User: The target is a bacterial dinitrogenase iron-molybdenum cofactor biosynthesis domain-containing protein: MKVCIPVQENKGLESIAYNHFGSAPFFLIYDLESEQIKVIENEDLHHAHGMCQPLKALGGEMVDAILVGGIGAGALMKLSNQGIKAYRVANETVLKNIERLKRNELAEFSMNNSCDHHDCGH
The starting antibody Fv is: VH: EVQLVESGGGLVQPGGSLRLSCAASEITSRLDTLRWVRQAPGKGLEWVSDIGLKKLKDYADSVKGRFSISRDNSKNTMYLQMSDLRAEDTAVYYCARYWRQSDTLSSVWGQGTTVTVSS VL: DIQMTQSPASLSASVGDRVTISCQASQDIRYFLNWYQHKPGRAPKLLIFDASNLQTGVPSRFSGSGSGTHFTLTISSLQPEDIATYYCLQYYSGTVTFGGGTKVEIK

Computed backbone of the complex, before any changes:
Amino acid sequence: MKVCIPVQENKGLESIAYNHFGSAPFFLIYDLESEQIKVIENEDLHHAHGMCQPLKALGGEMVDAILVGGIGAGALMKLSNQGIKAYRVANETVLKNIERLKRNELAEFSMNNSCDHHDCGH
Amino acid sequence: EVQLVESGGGLVQPGGSLRLSCAASEITSRLDTLRWVRQAPGKGLEWVSDIGLKKLKDYADSVKGRFSISRDNSKNTMYLQMSDLRAEDTAVYYCARYWRQSDTLSSVWGQGTTVTVSS
Amino acid sequence: DIQMTQSPASLSASVGDRVTISCQASQDIRYFLNWYQHKPGRAPKLLIFDASNLQTGVPSRFSGSGSGTHFTLTISSLQPEDIATYYCLQYYSGTVTFGGGTKVEIK
């Protein structure tokens, strides 16, 4: 299972989870099986479209879940259509949020609780 | 629909050992947590142990060092190995499985298995 | 360890009454609290998760509120089938604690 965590900067598992998916400068991809980390720079930060393109921001990486402070309805819908779940972070660090995910302690975002103006960097 | 069935309860002497099993009716590919909860006669519910993904295990202080939780995903079965059993471990033991999906926390419980620790 | 103090230990009310059950945590647990209903001879049933979210299939007369250290379960109009013991459960930091329970009876 691969998990994407938007982060402000890469400090590995001590990285601070970012509050908004579309505006995060980096994505940390963590593989729960291998415990390997991959970091992707968010190339979509300068996109001026009215629509968020979250799959493009991941650079073609296949992930099963995203952990983030907030995500907009448009981004959430696109991720959901690809079978990607979004969970609300509960702690500051990637490590602590991964531990909560393993315990099923993170709330899942739905269309009822997503941000309606933060997902694309507005 | 997932169903959970506990087994392995019975009468055991103080200091003895017992292994509880919790079998699920379906293979899960979801991120889930398996839990043991017990209720002693005339008492409230007490959490015993959880096992999450990647063998993340947590125990109540009252059982830490004596009980060991494990799971075998190929058999859809969770186990509770109980050692150094005491009279206060006498209870009905419930297994539970929970996972998140969309706007819900799915939760399934077994019917319980009874452990009696008595000389 | 995080201790959960539930009050009252028991209550008796009439059908149609509003019932409120309190749960107090020994430290800030944010929203990491669930409410369960337990009837004799039955497995526990989840009512409310993460302090305030109504579980699917649970009647809308049940609601939860609170965060931090103080939480409440409310039954807006008590029904005969609501006779049970109610438990809060915290899951804040790797360990899990039930409250002592509140036994609800009909007068």
């Amino acid at each position: 299972m691969k998990v994407c965590i938007p982060v402000q900067e890469n400090k590995g598992l001590e990285s601070i989870a970012y509050n908004h998916f579309g505006s995060a400068p980096f994505f940390l991809i963590y593989d729960l099986e291998s415990e390997q980390i991959k970091v992707i720079e968010n190339e979509d930060l300068h996109h001026a479209h009215g629509m968020c393109q979250p799959l493009k921001a991941l650079g073609g990486e296949m992930v099963d879940a995203i952990l983030v402070g907030g995500i907009g309805a448009g981004a959430l819908m696109k991720l959901s259509n690809q079978g990607i779940k979004a969970y609300r972070v509960a702690n500051e660090t990637v490590l602590k949020n991964i531990e909560r995910l393993k315990r099923n302690e993170l709330a899942e975002f739905s269309m009822n609780n997503s941000c309606d103006h933060h997902d694309c960097g507005h | 629909e997932v169903q959970l069935v506990e087994s392995g309860g019975g009468l055991v002497q103080p200091g003895g050992s017992l292994r509880l099993s919790c079998a699920a009716s379906e293979i899960t590919s979801r991120l889930d947590t398996l839990r043991w909860v017990r209720q002693a006669p005339g008492k409230g519910l007490e959490w015993v142990s959880d096992i999450g993904l990647k063998k993340l295990k947590d125990y109540a202080d009252s059982v830490k060092g004596r009980f060991s939780i494990s799971r075998d995903n190929s058999k859809n079965t969770m186990y509770l190995q109980m050692s150094d059993l005491r009279a206060e471990d006498t209870a009905v033991y419930y297994c539970a499985r929970y996972w998140r999906q969309s706007d819900t926390l799915s939760s399934v419980w077994g019917q319980g298995t009874t452990v009696t620790v008595s000389s | 360890d995080i201790q959960m103090t539930q009050s009252p230990a028991s209550l008796s009310a009439s059908v149609g009454d509003r019932v409120t059950i309190s749960c107090q945590a020994s430290q800030d647990i944010r929203y990491f609290l669930n409410w369960y209903q337990h009837k004799p001879g039955r497995a526990p049933k989840l009512l409310i998760f993460d302090a305030s979210n109504l579980q699917t299939g649970v009647p809308s007369r049940f609601s939860g509120s609170g965060s931090g250290t103080h939480f409440t379960l409310t039954i807006s109009s008590l029904q005969p089938e609501d006779i049970a013991t109610y438990y809060c459960l915290q899951y804040y930091s790797g360990t899990v604690t039930f409250g002592g329970g509140t036994k609800v009876e009909i007068k």
Where do they meet?

Expert: Mainly at a charged target helix around Arg100 and Arg103, and the loop that follows from Asn104. All structures and binding outcomes here are predicted by modeling, not measured. Each chain is numbered sequentially, without an antibody numbering scheme. Binder residues are marked VH or VL, and the rest are the target's.

User: What does VH Arg100Lys/Asp103Ser do?

Expert: It ranks far worse than the start. In CDR-H3, VH Arg100 hydrogen-bonds to the backbone of Asn104 and Leu106, and VH Asp103 to Ser110 and Asn112. The variant has no reliable pose. Lysine may be unable to bridge backbone oxygens as arginine does, but either mutation could be responsible.

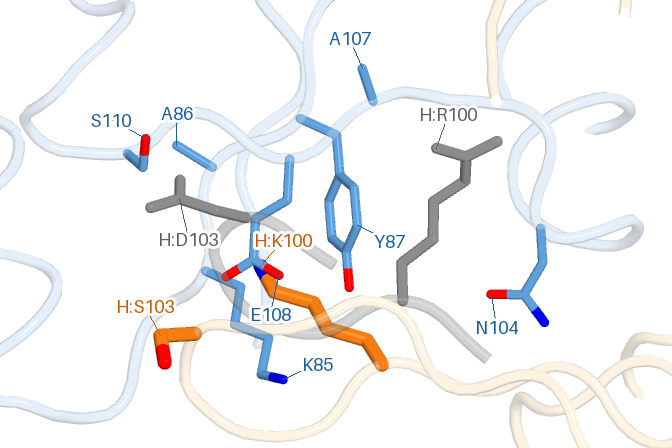
VH Arg100Lys/Asp103Ser overlaid on the earlier pose near Asn104 and Ser110, with old side chains gray, new ones orange and target residues blue. These views use one predicted model apiece and draw its polar contacts as dashes; the text follows the consensus of the predictions, so the two can differ.

User: And VH Lys54Ser?

Expert: Predicted affinity increases, making this the working design. The CDR-H2 lysine forms a salt bridge with Glu33 but also lies against Lys102. Serine keeps the Lys102 contact and hydrogen-bonds to the Leu32 backbone. Removing a positive charge beside Lys102 may outweigh the lost bridge.

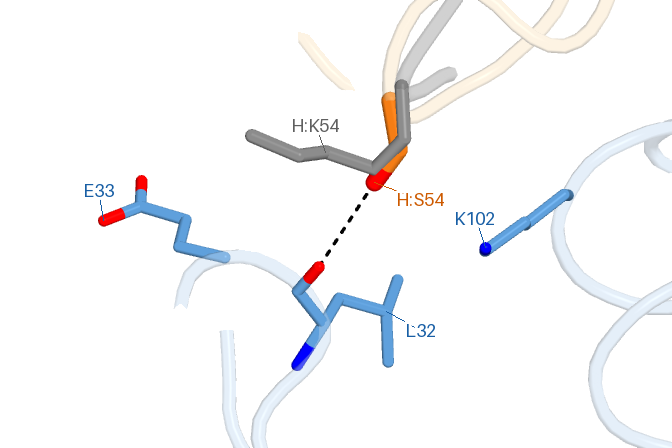
VH Lys54Ser with Leu32, Glu33 and Lys102.

User: What about VH Ser54Glu with VL Tyr92Arg?

Expert: That is a large predicted loss. VH Ser54 bonds to Leu32, and VL Tyr92 in CDR-L3 rests on Arg100 with a backbone hydrogen bond. The variant cannot be placed with confidence. Each mutation brings like charges together, near Glu33 and Arg100 respectively, so both are suspects.

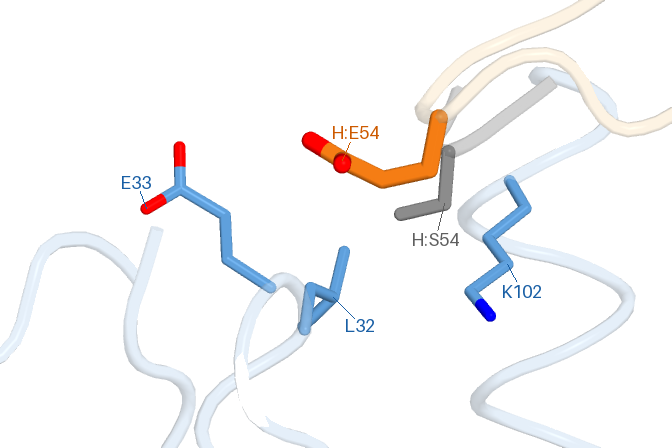
VH Ser54Glu with Leu32, Glu33 and Lys102.

User: And VL Tyr92Arg alone?

Expert: It also ranks far worse, with no dependable pose. Replacing the ring against Arg100 with another arginine plausibly causes repulsion. This suffices to explain the previous loss, leaving the effect of VH Glu54 unknown.

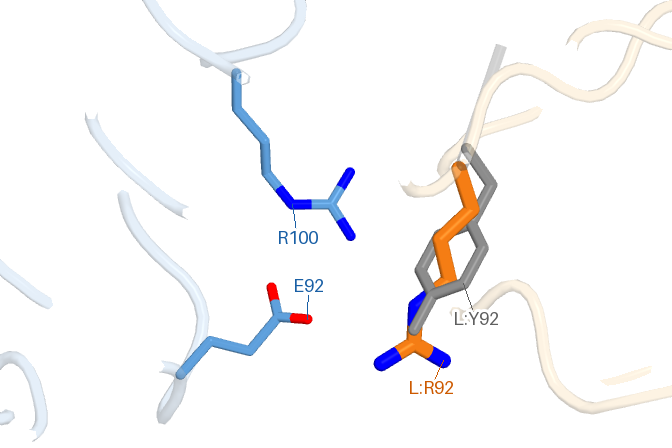
VL Tyr92Arg with Glu92 and Arg100.

User: How does VH Asp103Gly fare?

Expert: It brings a predicted gain and is carried forward. The aspartate's hydrogen bond to Ser110 gives way to one from the glycine backbone to Glu108, and VL Tyr31 picks up Ala107. Shedding an acid near Glu108 and adding flexibility may help the loop settle.

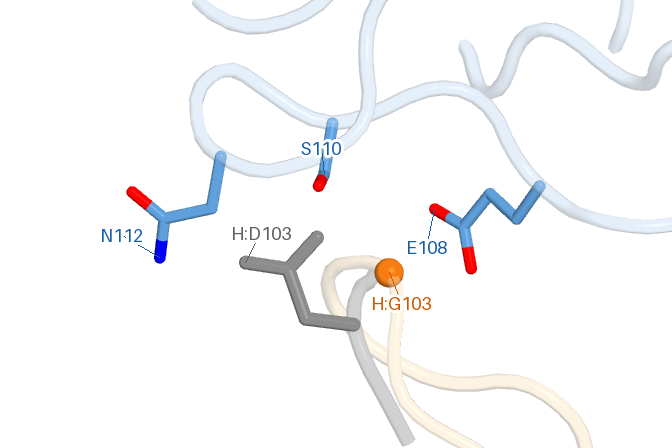
VH Asp103Gly with Glu108, Ser110 and Asn112.

User: What happens with VH Gly52Ser?

Expert: Predicted affinity decreases. Both residues only graze Lys102, but VH Leu31 loses its hydrogen bond to Asn104, and VH Arg100 its bond to the Glu105 backbone. The added side chain may nudge neighboring loops.

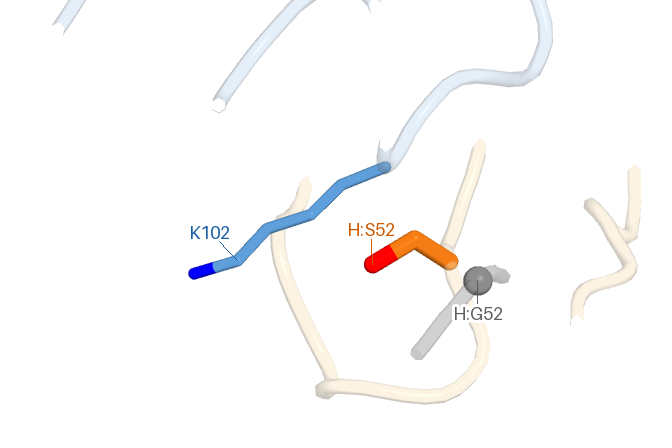
VH Gly52Ser with Lys102.

User: And VH Tyr98Phe?

Expert: The variant ranks far worse. Tyrosine sits against Asn104, whereas phenylalanine hardly reaches it, and VH Arg100 loses contact with Tyr87. These small shifts don't fully explain so large a drop.

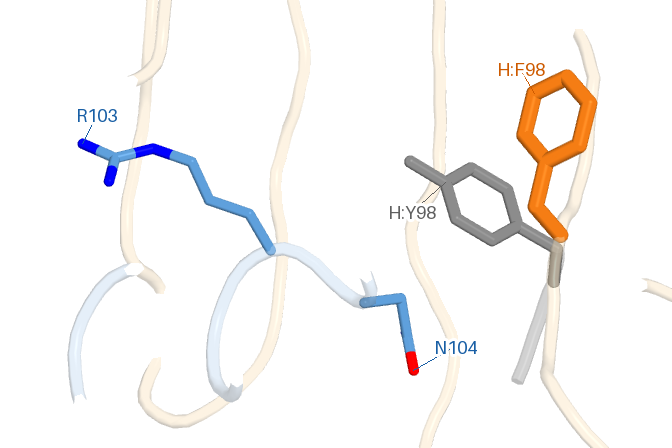
VH Tyr98Phe with Arg103 and Asn104.

User: What about VH Leu31Asn/Tyr98Phe?

Expert: The pair ranks better and becomes the working design. In CDR-H1, VH Asn31 gives up leucine's contact with Met1 but keeps the backbone hydrogen bond to Asn104. VH Phe98 now rests on Asn104, and VH Arg100 adds a backbone bond to it. The asparagine seems to make phenylalanine acceptable, though its effect alone is unknown.

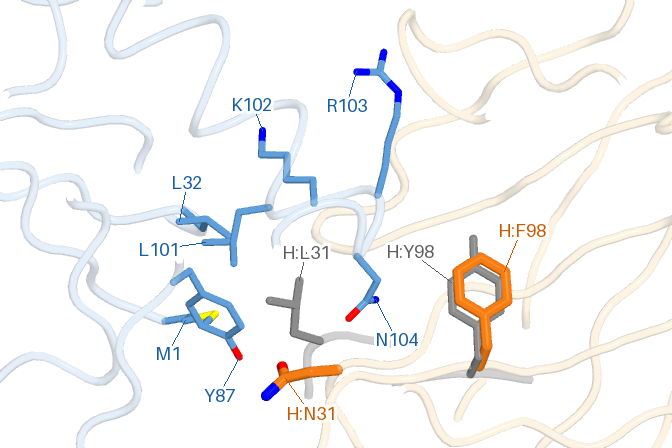
VH Leu31Asn/Tyr98Phe with nearby residues including Met1 and Asn104.

User: What does VH Leu53Trp do?

Expert: Predicted affinity decreases sharply. Leucine lies against Lys102 and shares a backbone hydrogen bond with it. Tryptophan makes no lasting contact, and VH Ser54 and VH Leu56 also let go of Lys102. Its bulk probably displaces CDR-H2.

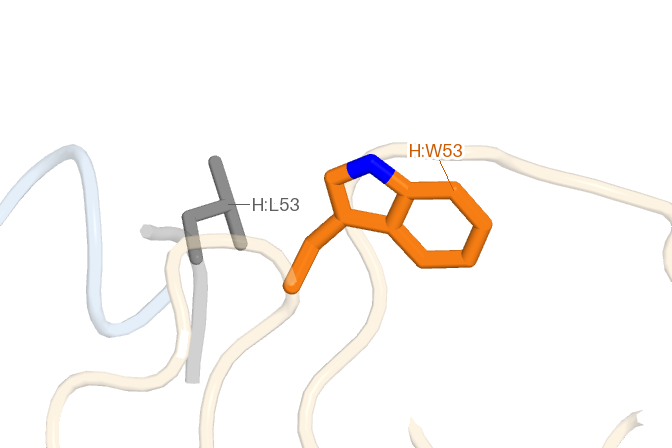
VH Leu53Trp, with the old binder overlaid on the new pose and no target residue near enough to draw.

User: And VL Tyr91Phe?

Expert: A large predicted loss results. The tyrosine leans on Glu105, and without its hydroxyl no convincing pose emerges. The contacts don't show why.

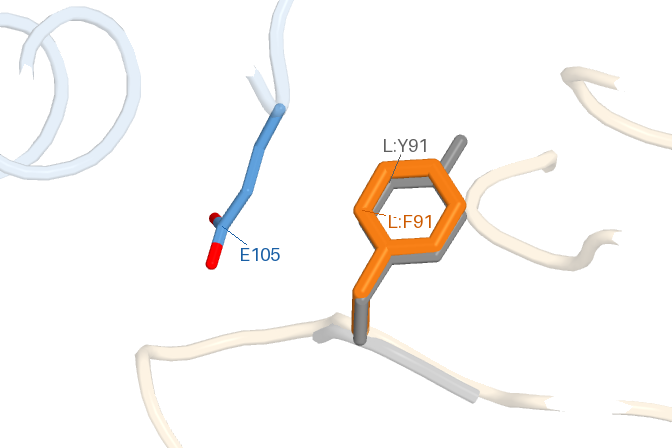
VL Tyr91Phe overlaid on the earlier pose, with Glu105.

User: How about VL Val96Lys?

Expert: It ranks about the same and is not kept. Valine has no stable contact, while lysine forms a salt bridge with Glu105 but approaches Arg103. Attraction and repulsion may cancel.

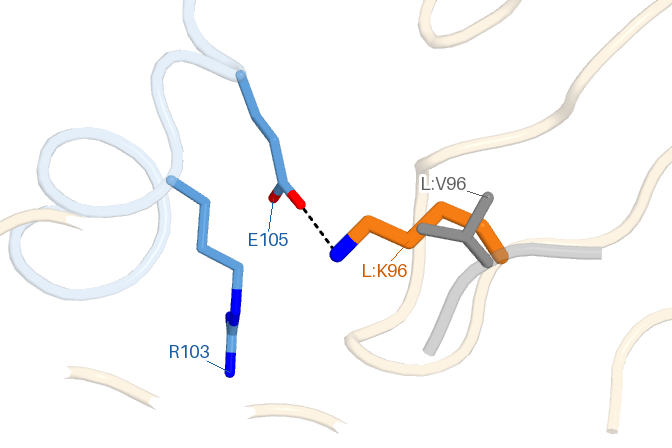
VL Val96Lys with Arg103 and Glu105.

User: And VL Asn53Ser?

Expert: Predicted affinity is essentially unchanged, so the working design stands. Neither residue at this CDR-L2 position engages the target steadily. VH Thr33 loses its bond to Arg103 and VL Arg30 its contact with Ala90, at no evident cost.

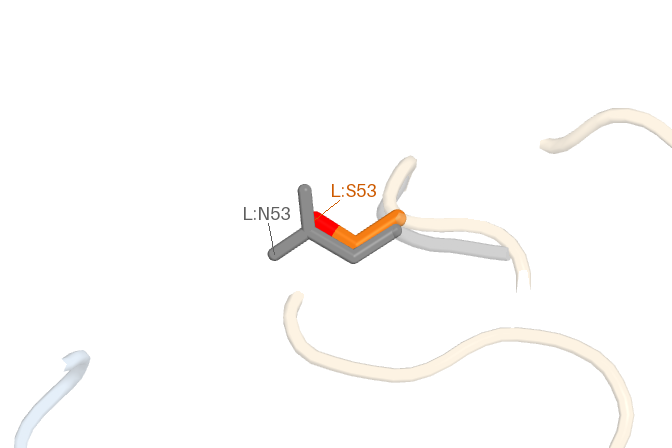
VL Asn53Ser, with no target residue near enough to draw.

User: What about VH Gly52Ser with VL Arg30Glu/Tyr91Phe/Gly94Asp?

Expert: Together they give a predicted gain and become the working design. In CDR-L1, VL Glu30 trades arginine's salt bridge with Glu92 for a hydrogen bond to the Asn91 backbone, escaping repulsion from Arg100 but meeting it at Glu92. VL Asp94 forms a salt bridge with Lys96, which glycine cannot. VL Phe91 stays on Glu105 and adds a backbone bond to Arg100. VH Ser52 remains marginal, while VH Leu53 and VH Ser54 release Lys102.

Better charge matching may offset the two mutations that rank worse alone, but no single change can be credited.

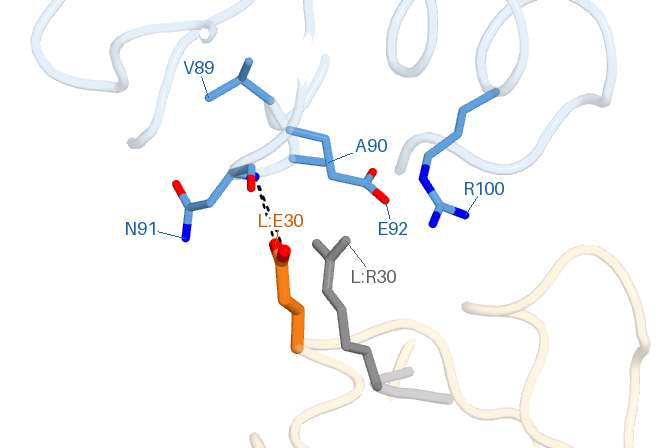
VL Arg30Glu with Ala90, Asn91, Glu92 and Arg100.

User: And VH Trp99Ser/Gln101Arg with VL Phe32Glu/Tyr92Glu?

Expert: This ranks far worse. VH Trp99 and VH Gln101 only brush the target, but VL Phe32 covers Ala90, Arg100, Glu105 and Leu106, and VL Tyr92 lies on Glu92. The variant's pose is unresolved. Swapping those rings for acids beside target glutamates is a likely cause, though not an isolated one.

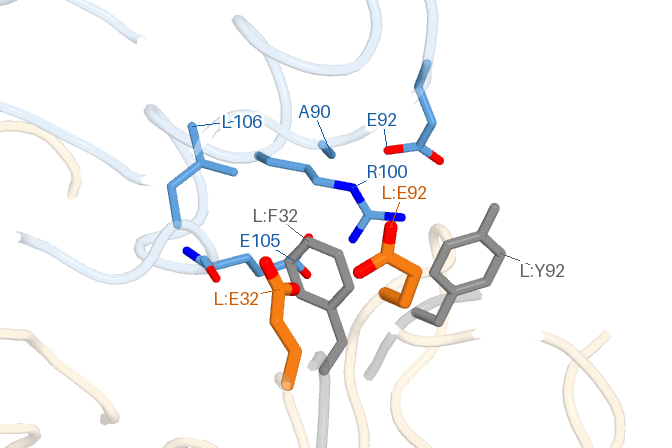
VL Phe32Glu/Tyr92Glu overlaid on the earlier pose, with Glu92, Arg100 and Glu105.

User: Which design is best overall, and what does this target want?

Expert: The best carries VH Leu31Asn/Gly52Ser/Lys54Ser/Tyr98Phe/Asp103Gly and VL Arg30Glu/Tyr91Phe/Gly94Asp. It ranks far better than the start, with a confidently modeled interface.
Its sequence is: VH: EVQLVESGGGLVQPGGSLRLSCAASEITSRNDTLRWVRQAPGKGLEWVSDISLSKLKDYADSVKGRFSISRDNSKNTMYLQMSDLRAEDTAVYYCARFWRQSGTLSSVWGQGTTVTVSS VL: DIQMTQSPASLSASVGDRVTISCQASQDIEYFLNWYQHKPGRAPKLLIFDASNLQTGVPSRFSGSGSGTHFTLTISSLQPEDIATYYCLQFYSDTVTFGGGTKVEIK

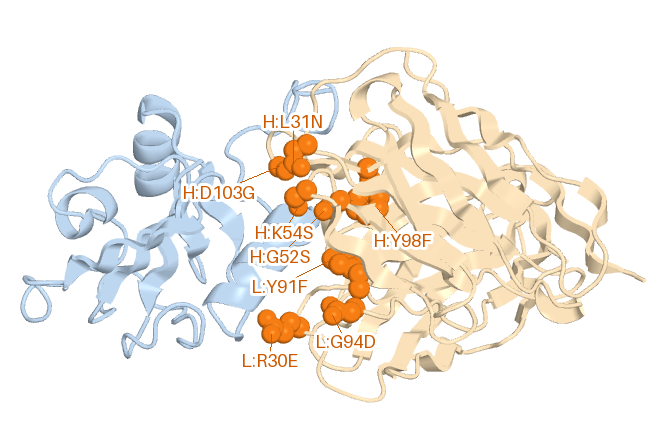
The final complex, with the target pale blue, the binder pale orange and side chains that differ from the start as orange spheres.

The predictions favor hydrogen bonding along the target's loop: VH Arg100 to the backbone from Asn104 to Leu106, and a flexible VH Gly103 to Glu108. They favor aromatic rings at VL 32 and 92 near Arg100, and a small, neutral residue at VH 54. In the best design, VH Asp58 and VL Asp94 pair with the helix's Arg103 and Lys96, and VH Asn31 and VH Phe98 meet Asn104.

They argue against a bulky ring at VH 53, arginine at VL 92, and isolated changes at VH 52, VH 98 or VL 91, which rank better only in combination with other mutations.